Shaping a nanobody against an aldehyde-activating protein

A glutamate on one strand of the aldehyde-activating protein from Rhodobacterales meets the starting nanobody's CDR3, its longest binding loop, through backbone hydrogen bonds. Around it lie small and nonpolar strand residues, further acidic residues and an alanine-rich helix. All the structures and binding effects described here are predicted by computation, and none is measured in a laboratory.

The target sequence: MTMAGTTEGGCLCGKVRYTLATAPECYGACHCGMCRKFSGGIELGLEVPPGGITWTGEENIGTFSSSEWAERGFCKLCGSSLYWKLTAEGPMQGLLSLSAGSLDSLEGLTFNNEVYVDHMQGDHAFADNDKRNRMTEADVMAMVAAGGEAH

The starting nanobody: QVQLQESGGGLVQPGGSLRLSCAASGFTIEDYNMYWVRQAPEKGLEWVSTISAKTGDAYYKDSVKGRFTVSRDNAKNTLYLQMNSLKPEDAAQYYCAKGGEEWFLFGLFFYLLKYRGQGTQVTVSS

Computed backbone of the complex, before any changes:
Amino acid sequence: MTMAGTTEGGCLCGKVRYTLATAPECYGACHCGMCRKFSGGIELGLEVPPGGITWTGEENIGTFSSSEWAERGFCKLCGSSLYWKLTAEGPMQGLLSLSAGSLDSLEGLTFNNEVYVDHMQGDHAFADNDKRNRMTEADVMAMVAAGGEAH
Amino acid sequence: QVQLQESGGGLVQPGGSLRLSCAASGFTIEDYNMYWVRQAPEKGLEWVSTISAKTGDAYYKDSVKGRFTVSRDNAKNTLYLQMNSLKPEDAAQYYCAKGGEEWFLFGLFFYLLKYRGQGTQVTVSS
Repeated sequence: MTMAGTTEGGCLCGKVRYTLATAPECYGACHCGMCRKFSGGIELGLEVPPGGITWTGEENIGTFSSSEWAERGFCKLCGSSLYWKLTAEGPMQGLLSLSAGSLDSLEGLTFNNEVYVDHMQGDHAFADNDKRNRMTEADVMAMVAAGGEAH
Repeated sequence: QVQLQESGGGLVQPGGSLRLSCAASGFTIEDYNMYWVRQAPEKGLEWVSTISAKTGDAYYKDSVKGRFTVSRDNAKNTLYLQMNSLKPEDAAQYYCAKGGEEWFLFGLFFYLLKYRGQGTQVTVSS
């Protein structure tokens, strides 16, 4: 088992690479429409705190301001979806939701969450979905409001 | 050392009520967001309710809103969950959990797995 694969990743063409300061432990699925269009499928993501990532080839990252509060990053050479980033000023400015598929390995990570499950499209679902925390949009907004009251 | 001990579970008929308690030691509950989560047999852990450290405001999963009430007694360092109008789908092991400084959606659930009590069983049957 190698921890290097769970702290390192990048785009398909290799021109954007990164190292995470802390090995991630879990990831989740987001069924919302913006994630679906950005990734081309159900987005699998994990959160990286501000300052928790070091990039190589950052000049090859294209960005799209997806809202006043956030941007999405992708490799402008190969198109790989890489992240959603909180750009709003505050203590969590720079928080990333990193595409889990960009990691070199998912070994040892737990798939324990699905969010926006009421936005699910098509007739596909993950196996054993009752083994995960599943949240609708309303659930997400309530839980985020509780945790983000410091907004 | 952080410790959490849930109590107050039991057997109740549909439509009945229970009040769960969570005695905390090793930290002051009003300094942290506190959570109720639950797990039915062979199912995953599910978020139920949060009480905010900063404001004391309560938040609920949509399926329990209006039926469950979270509260705390800071003098007793104890968290409560009043459960009314219980349904068969509410049957689960209920845990209280201490929040951290993380605001992450997915990382929060990993943190809750680390800092929860042993749970108390709620059974709803006719």

Residues are numbered sequentially along each chain, without an antibody numbering scheme, which makes that glutamate the target's E47. While CDR3 covers the strands, the binder's CDR2 loop and framework lie against the helix. Each step makes a change to the template, meaning the best design so far, and is compared with it.

What happens with F110->Y, which adds a hydroxyl to a CDR3 ring resting against the target's E25?

Result: Predicted affinity decreases, and the starting design remains the template. The variant has no reliably modelled binding position, so its contacts cannot explain the loss.

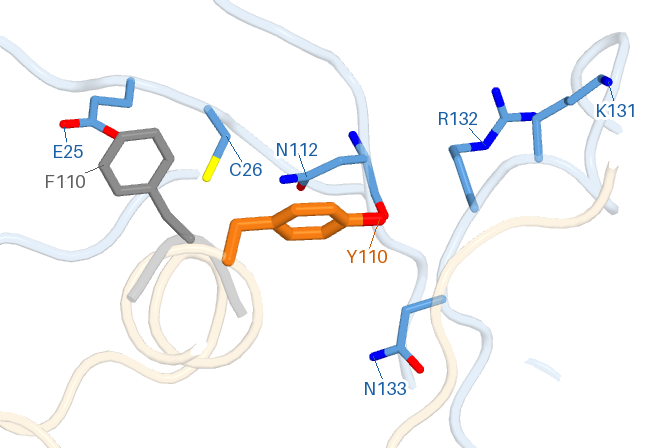
F110->Y near target E25, C26 and N112, with the old side chain in gray, the new one in orange and target residues in blue. In every panel, a dashed line is a polar contact in that particular model; only those that persist from model to model count as bonds in the text.

Next door in CDR3, F109 lies against target N113, N133 and M143. How does F109->M fare?

Result: It ranks higher and becomes the template. Methionine keeps only the contact with N133, while the binder's K114 gains a salt bridge to target E25. A flexible side chain may let the loop settle more comfortably than a rigid ring does.

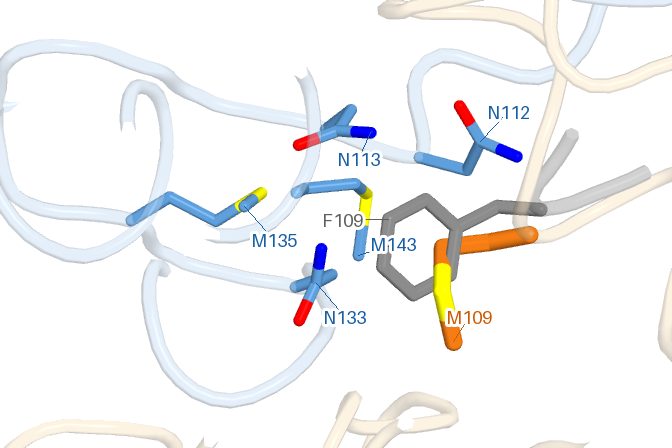
F109->M among target N113, N133 and M143.

In CDR2, Y59 covers target A142, A145, A146 and E149, and hydrogen bonds to E149. What does removing its hydroxyl with Y59->F do?

Result: The ranking is about the same, and Y59 stays. Phenylalanine covers the same residues without the hydrogen bond, which suggests that this bond adds little.

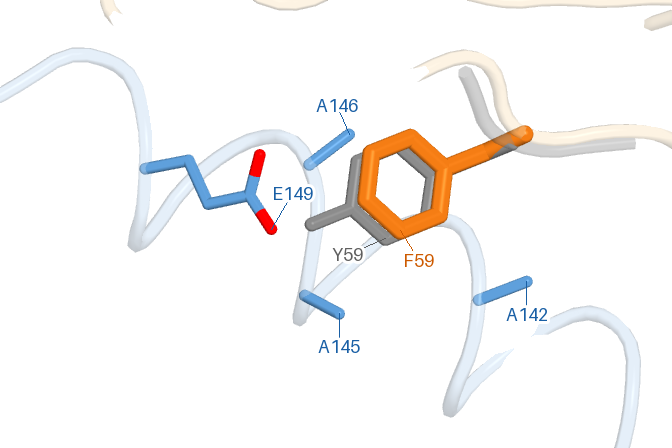
Y59->F beside target A142, A145, A146 and E149.

What follows from M109->S, which shortens the CDR3 side chain touching target N133?

Result: Predicted affinity decreases sharply, so M109 is kept. No dependable complex emerges. Since both phenylalanine and methionine support one, serine may be too small or too polar for this spot.

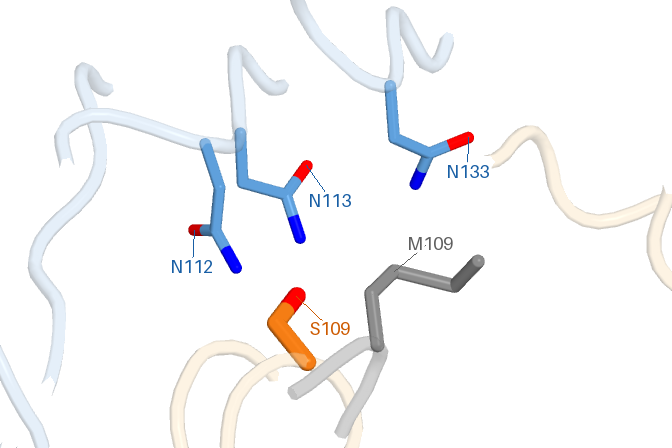
M109->S laid onto the earlier design's pose, with target N112, N113 and N133.

T55 in CDR2 touches target E149 and hydrogen bonds to it. How does T55->H compare?

Result: Predicted affinity is essentially unchanged, and the template keeps T55. Histidine only grazes E149, another hint that a bond to this glutamate is worth little.

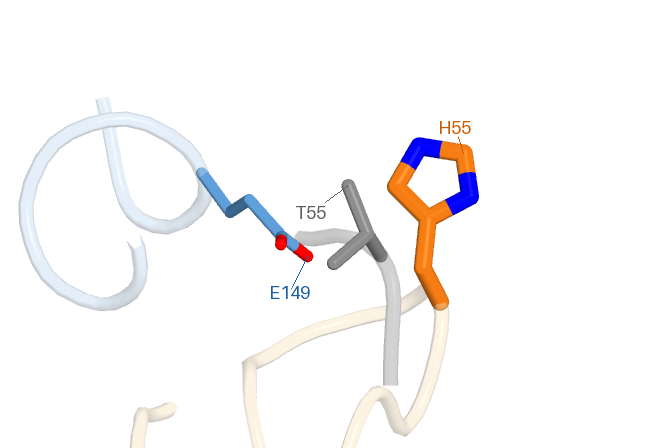
T55->H next to target E149.

The binder's K114, in CDR3, forms a salt bridge with target E25. What is the effect of K114->N?

Result: The calculation strongly disfavors it, and K114 remains. The variant cannot be placed on the target with confidence. Asparagine has neither the charge nor the reach of lysine, so loss of the salt bridge is a likely cause.

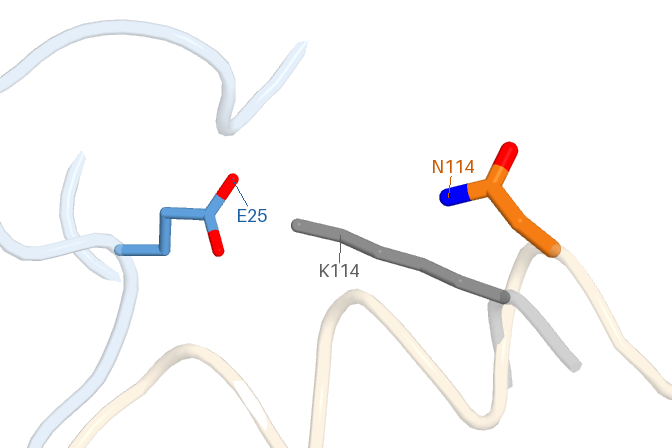
K114->N superimposed on the earlier design's pose, near target E25.

F106 in CDR3 sits over target G28, A29, G45, E47 and V115, with a backbone hydrogen bond to E47. Where does F106->H rank?

Result: Far lower, and F106 is retained. There is no trustworthy model of this complex. Glycine and alanine leave room for a ring to lie close to the strands, and the smaller, more polar histidine probably suits that surface poorly.

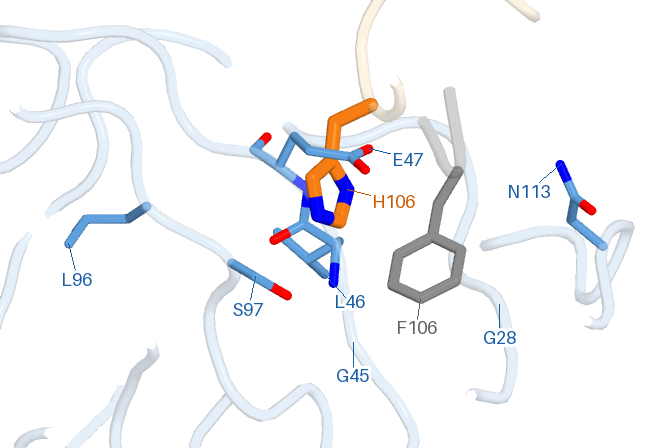
F106->H laid onto the earlier design's pose, with target G28, G45, E47 and N113.

The binder's F110 now touches target E25 and C26. What comes of F110->N, which trades its ring for a small amide?

Result: Predicted affinity increases, and N110 joins the template. Asparagine stays against C26 and hydrogen bonds to target E25 and N112. Nearby, a backbone hydrogen bond to target N113 passes from binder L105 to F106. These polar surroundings seem to suit a compact hydrogen-bonding group better than either aromatic ring.

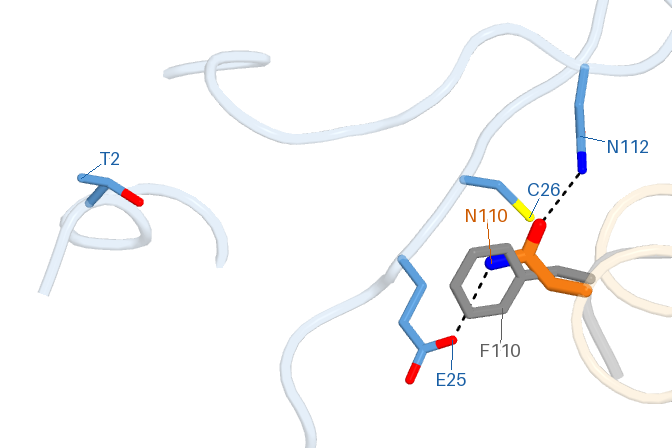
F110->N with target E25, C26 and N112.

How does N110->K fare, putting a positive charge in place of the amide that bonds to target E25 and N112?

Result: It ranks lower, so N110 stays. Lysine touches E25 without forming a salt bridge, and the hydrogen bonds and the contact with target C26 are gone. Opposite charge alone apparently cannot replace a well-placed amide.

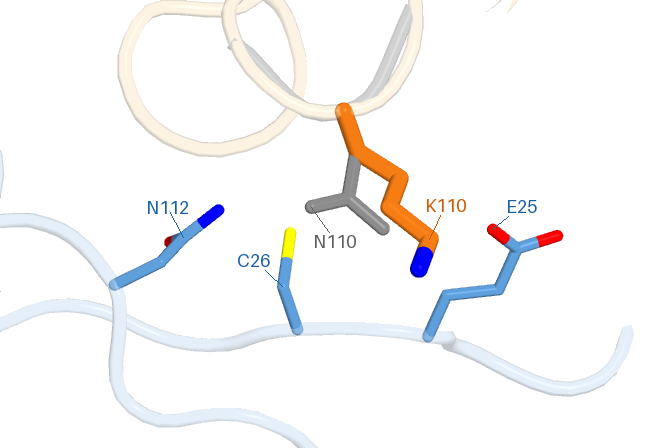
N110->K beside target E25, C26 and N112.

Back in CDR2, K54 leans on target E149 and H151. What does K54->S do?

Result: The calculation has no clear preference, and K54 is kept. Serine makes no lasting contact with the target, while binder L105 gains contacts with target N113 and V140. Either the lysine contributes little or shifts elsewhere offset its loss.

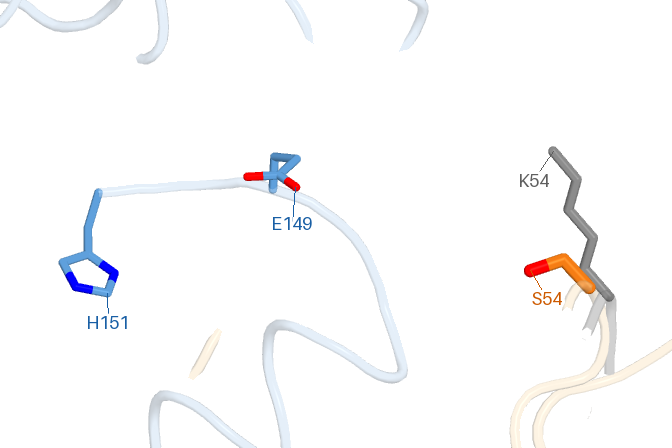
K54->S near target E149 and H151.

N33, in the CDR1 loop, hydrogen bonds to the backbone of target A146. What happens with N33->V?

Result: The variant ranks about level with the template, which keeps N33. Valine's side chain cannot make the bond and only brushes target A146 and G147, so this link to the end of the helix looks dispensable.

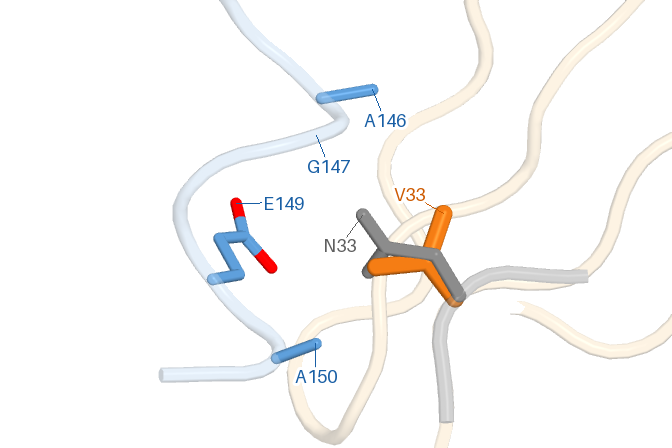
N33->V by target A146 and G147.

L105 in CDR3 rests on target V115 and makes a backbone hydrogen bond to E47. How does the calculation treat L105->H?

Result: It is strongly disfavored, and L105 stays. Histidine has backbone hydrogen bonds to target E47 and N113 but loses V115, and CDR2 gives up contacts with target E149. Since E149 seems to matter little in earlier steps, the likelier cost is a polar ring where leucine made a nonpolar contact.

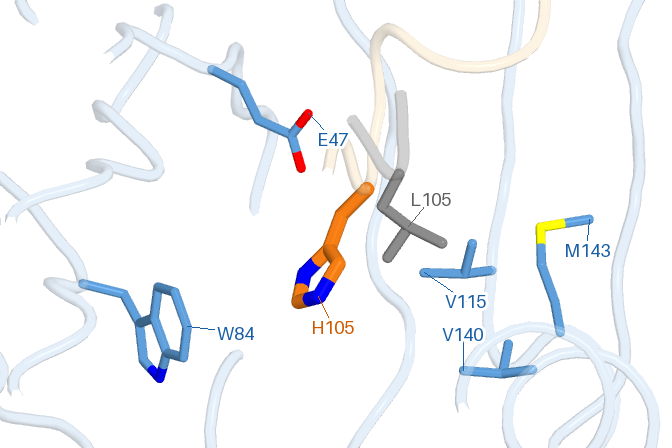
L105->H among target E47, V115, V140 and M143.

G107 in CDR3 meets target E47 through a backbone hydrogen bond. What if G107->L gives it a side chain?

Result: Predicted affinity decreases, and glycine remains. Leucine keeps the bond and presses against E47, but binder F104 loses its own contact with that glutamate. The added bulk may crowd the loop, or the backbone may need glycine's freedom to bend.

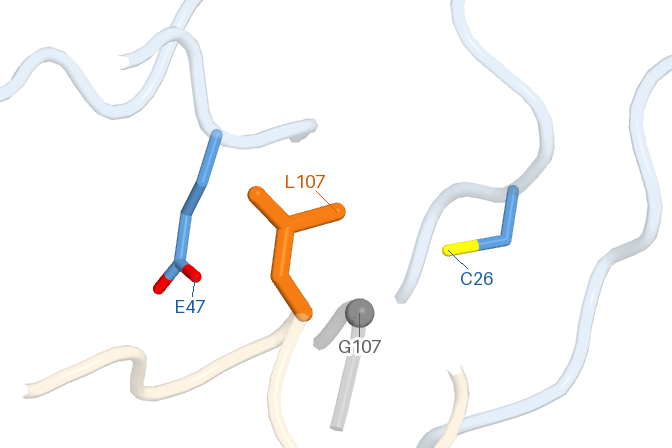
G107->L with target C26 and E47.

The next CDR3 residue, L108, touches M143 on the target's helix. How does L108->H compare?

Result: It ranks lower and is not carried forward. Histidine still touches M143, though binder F106 loses its backbone hydrogen bond to target N113. A greasy methionine is probably a better partner for leucine than for a polar ring.

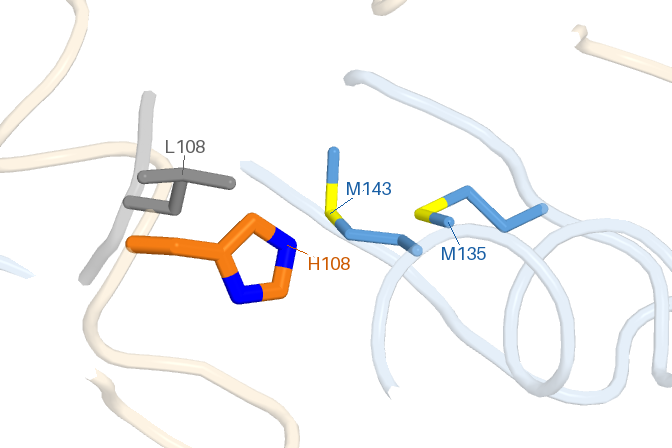
L108->H near target M135 and M143.

What about N110->D, which keeps the shape of the binder residue bonded to target E25 and N112 but makes it negative?

Result: The change is disfavored by the calculation, leaving N110 in place. Aspartate still touches target C26, but it loses the hydrogen bonds and sits close to the like-charged E25. Repulsion and the missing amide donor plausibly both contribute.

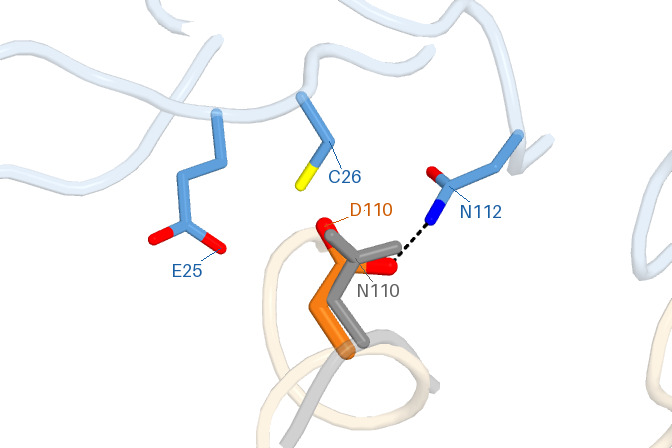
N110->D next to target E25, C26 and N112.

W103 in CDR3 lies against target G147 in this template. What follows from W103->M?

Result: Predicted affinity holds about steady, and W103 is kept. Methionine makes only a glancing contact with target E47, so the large ring appears to add little in this arrangement of the loop.

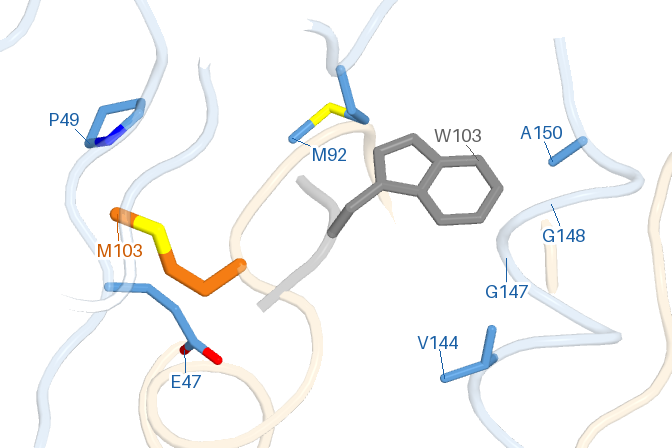
W103->M with target E47, M92 and G147.

Its CDR3 neighbor F104 rests against target E47. Where does F104->R rank?

Result: Higher, and R104 enters the template. Arginine also lies against E47, and its positive charge may suit that acidic spot, although no salt bridge is modelled. The benefit could also come from the surrounding loop, as binder E102 now reaches target G147 and binder W103 gains target E47 and L95.

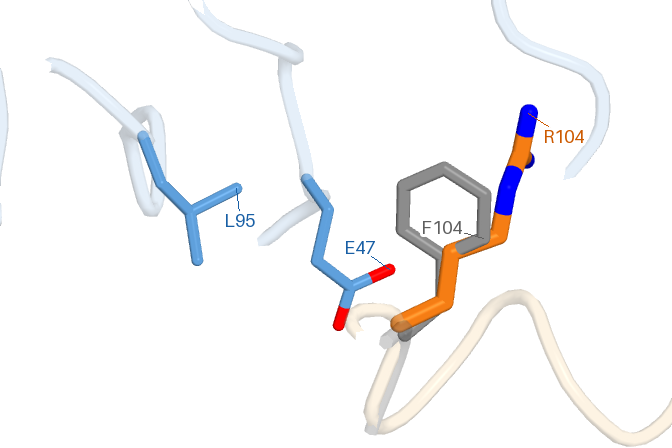
F104->R beside target E47 and L95.

With R104 in place, the binder's W103 contacts target E47, P49, M92 and L95. What is the effect of W103->V?

Result: Predicted affinity decreases steeply, and W103 stays. Valine touches only target G148, and binder E102 loses target G147. A short, branched side chain probably cannot span the patch that tryptophan covers. The longer methionine was tolerated, but in a template with F104, so both side-chain length and context may matter.

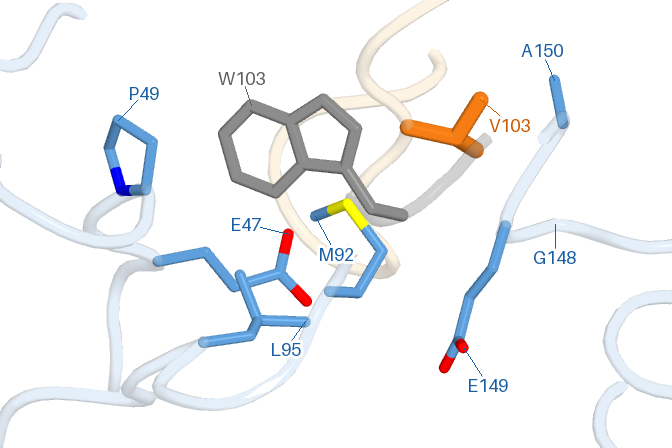
W103->V among target E47, P49, M92, L95 and G148.

The best design overall carries F109->M, F110->N and F104->R. It ranks far higher than the start, and its interface is predicted with confidence.

Its sequence: QVQLQESGGGLVQPGGSLRLSCAASGFTIEDYNMYWVRQAPEKGLEWVSTISAKTGDAYYKDSVKGRFTVSRDNAKNTLYLQMNSLKPEDAAQYYCAKGGEEWRLFGLMNYLLKYRGQGTQVTVSS

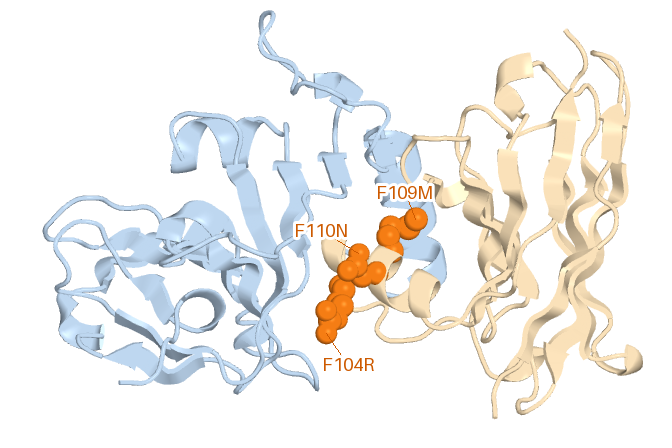
The whole final complex, with the target in pale blue, the binder in pale orange and the side chains that differ from the start as orange spheres.

For this target, the predictions favor a CDR3 whose backbone at positions 105 to 107 hydrogen bonds to target E47, with nonpolar side chains around it. Binder L105 rests on target V115, F106 covers the small strand residues, L108 meets target M143, and W103 spans target P49, M92 and L95. Glycine is preferred to leucine at binder position 107, and a flexible, medium-sized methionine does best of those tried at 109.

Near the target's acidic residues, the calculation favors arginine at binder position 104 beside E47, lysine at 114 paired with E25, and a small neutral amide at 110 that bonds to target N112. The binder's framework residues W47, K61 and D62 contact the helix at target D139, though no step tests them, and the changes tried in CDR1 and CDR2 make little predicted difference.

The predictions argue against histidine at binder positions 105, 106 and 108, short side chains at 103 and 109, aromatic or charged residues at 110, and giving up the lysine at 114.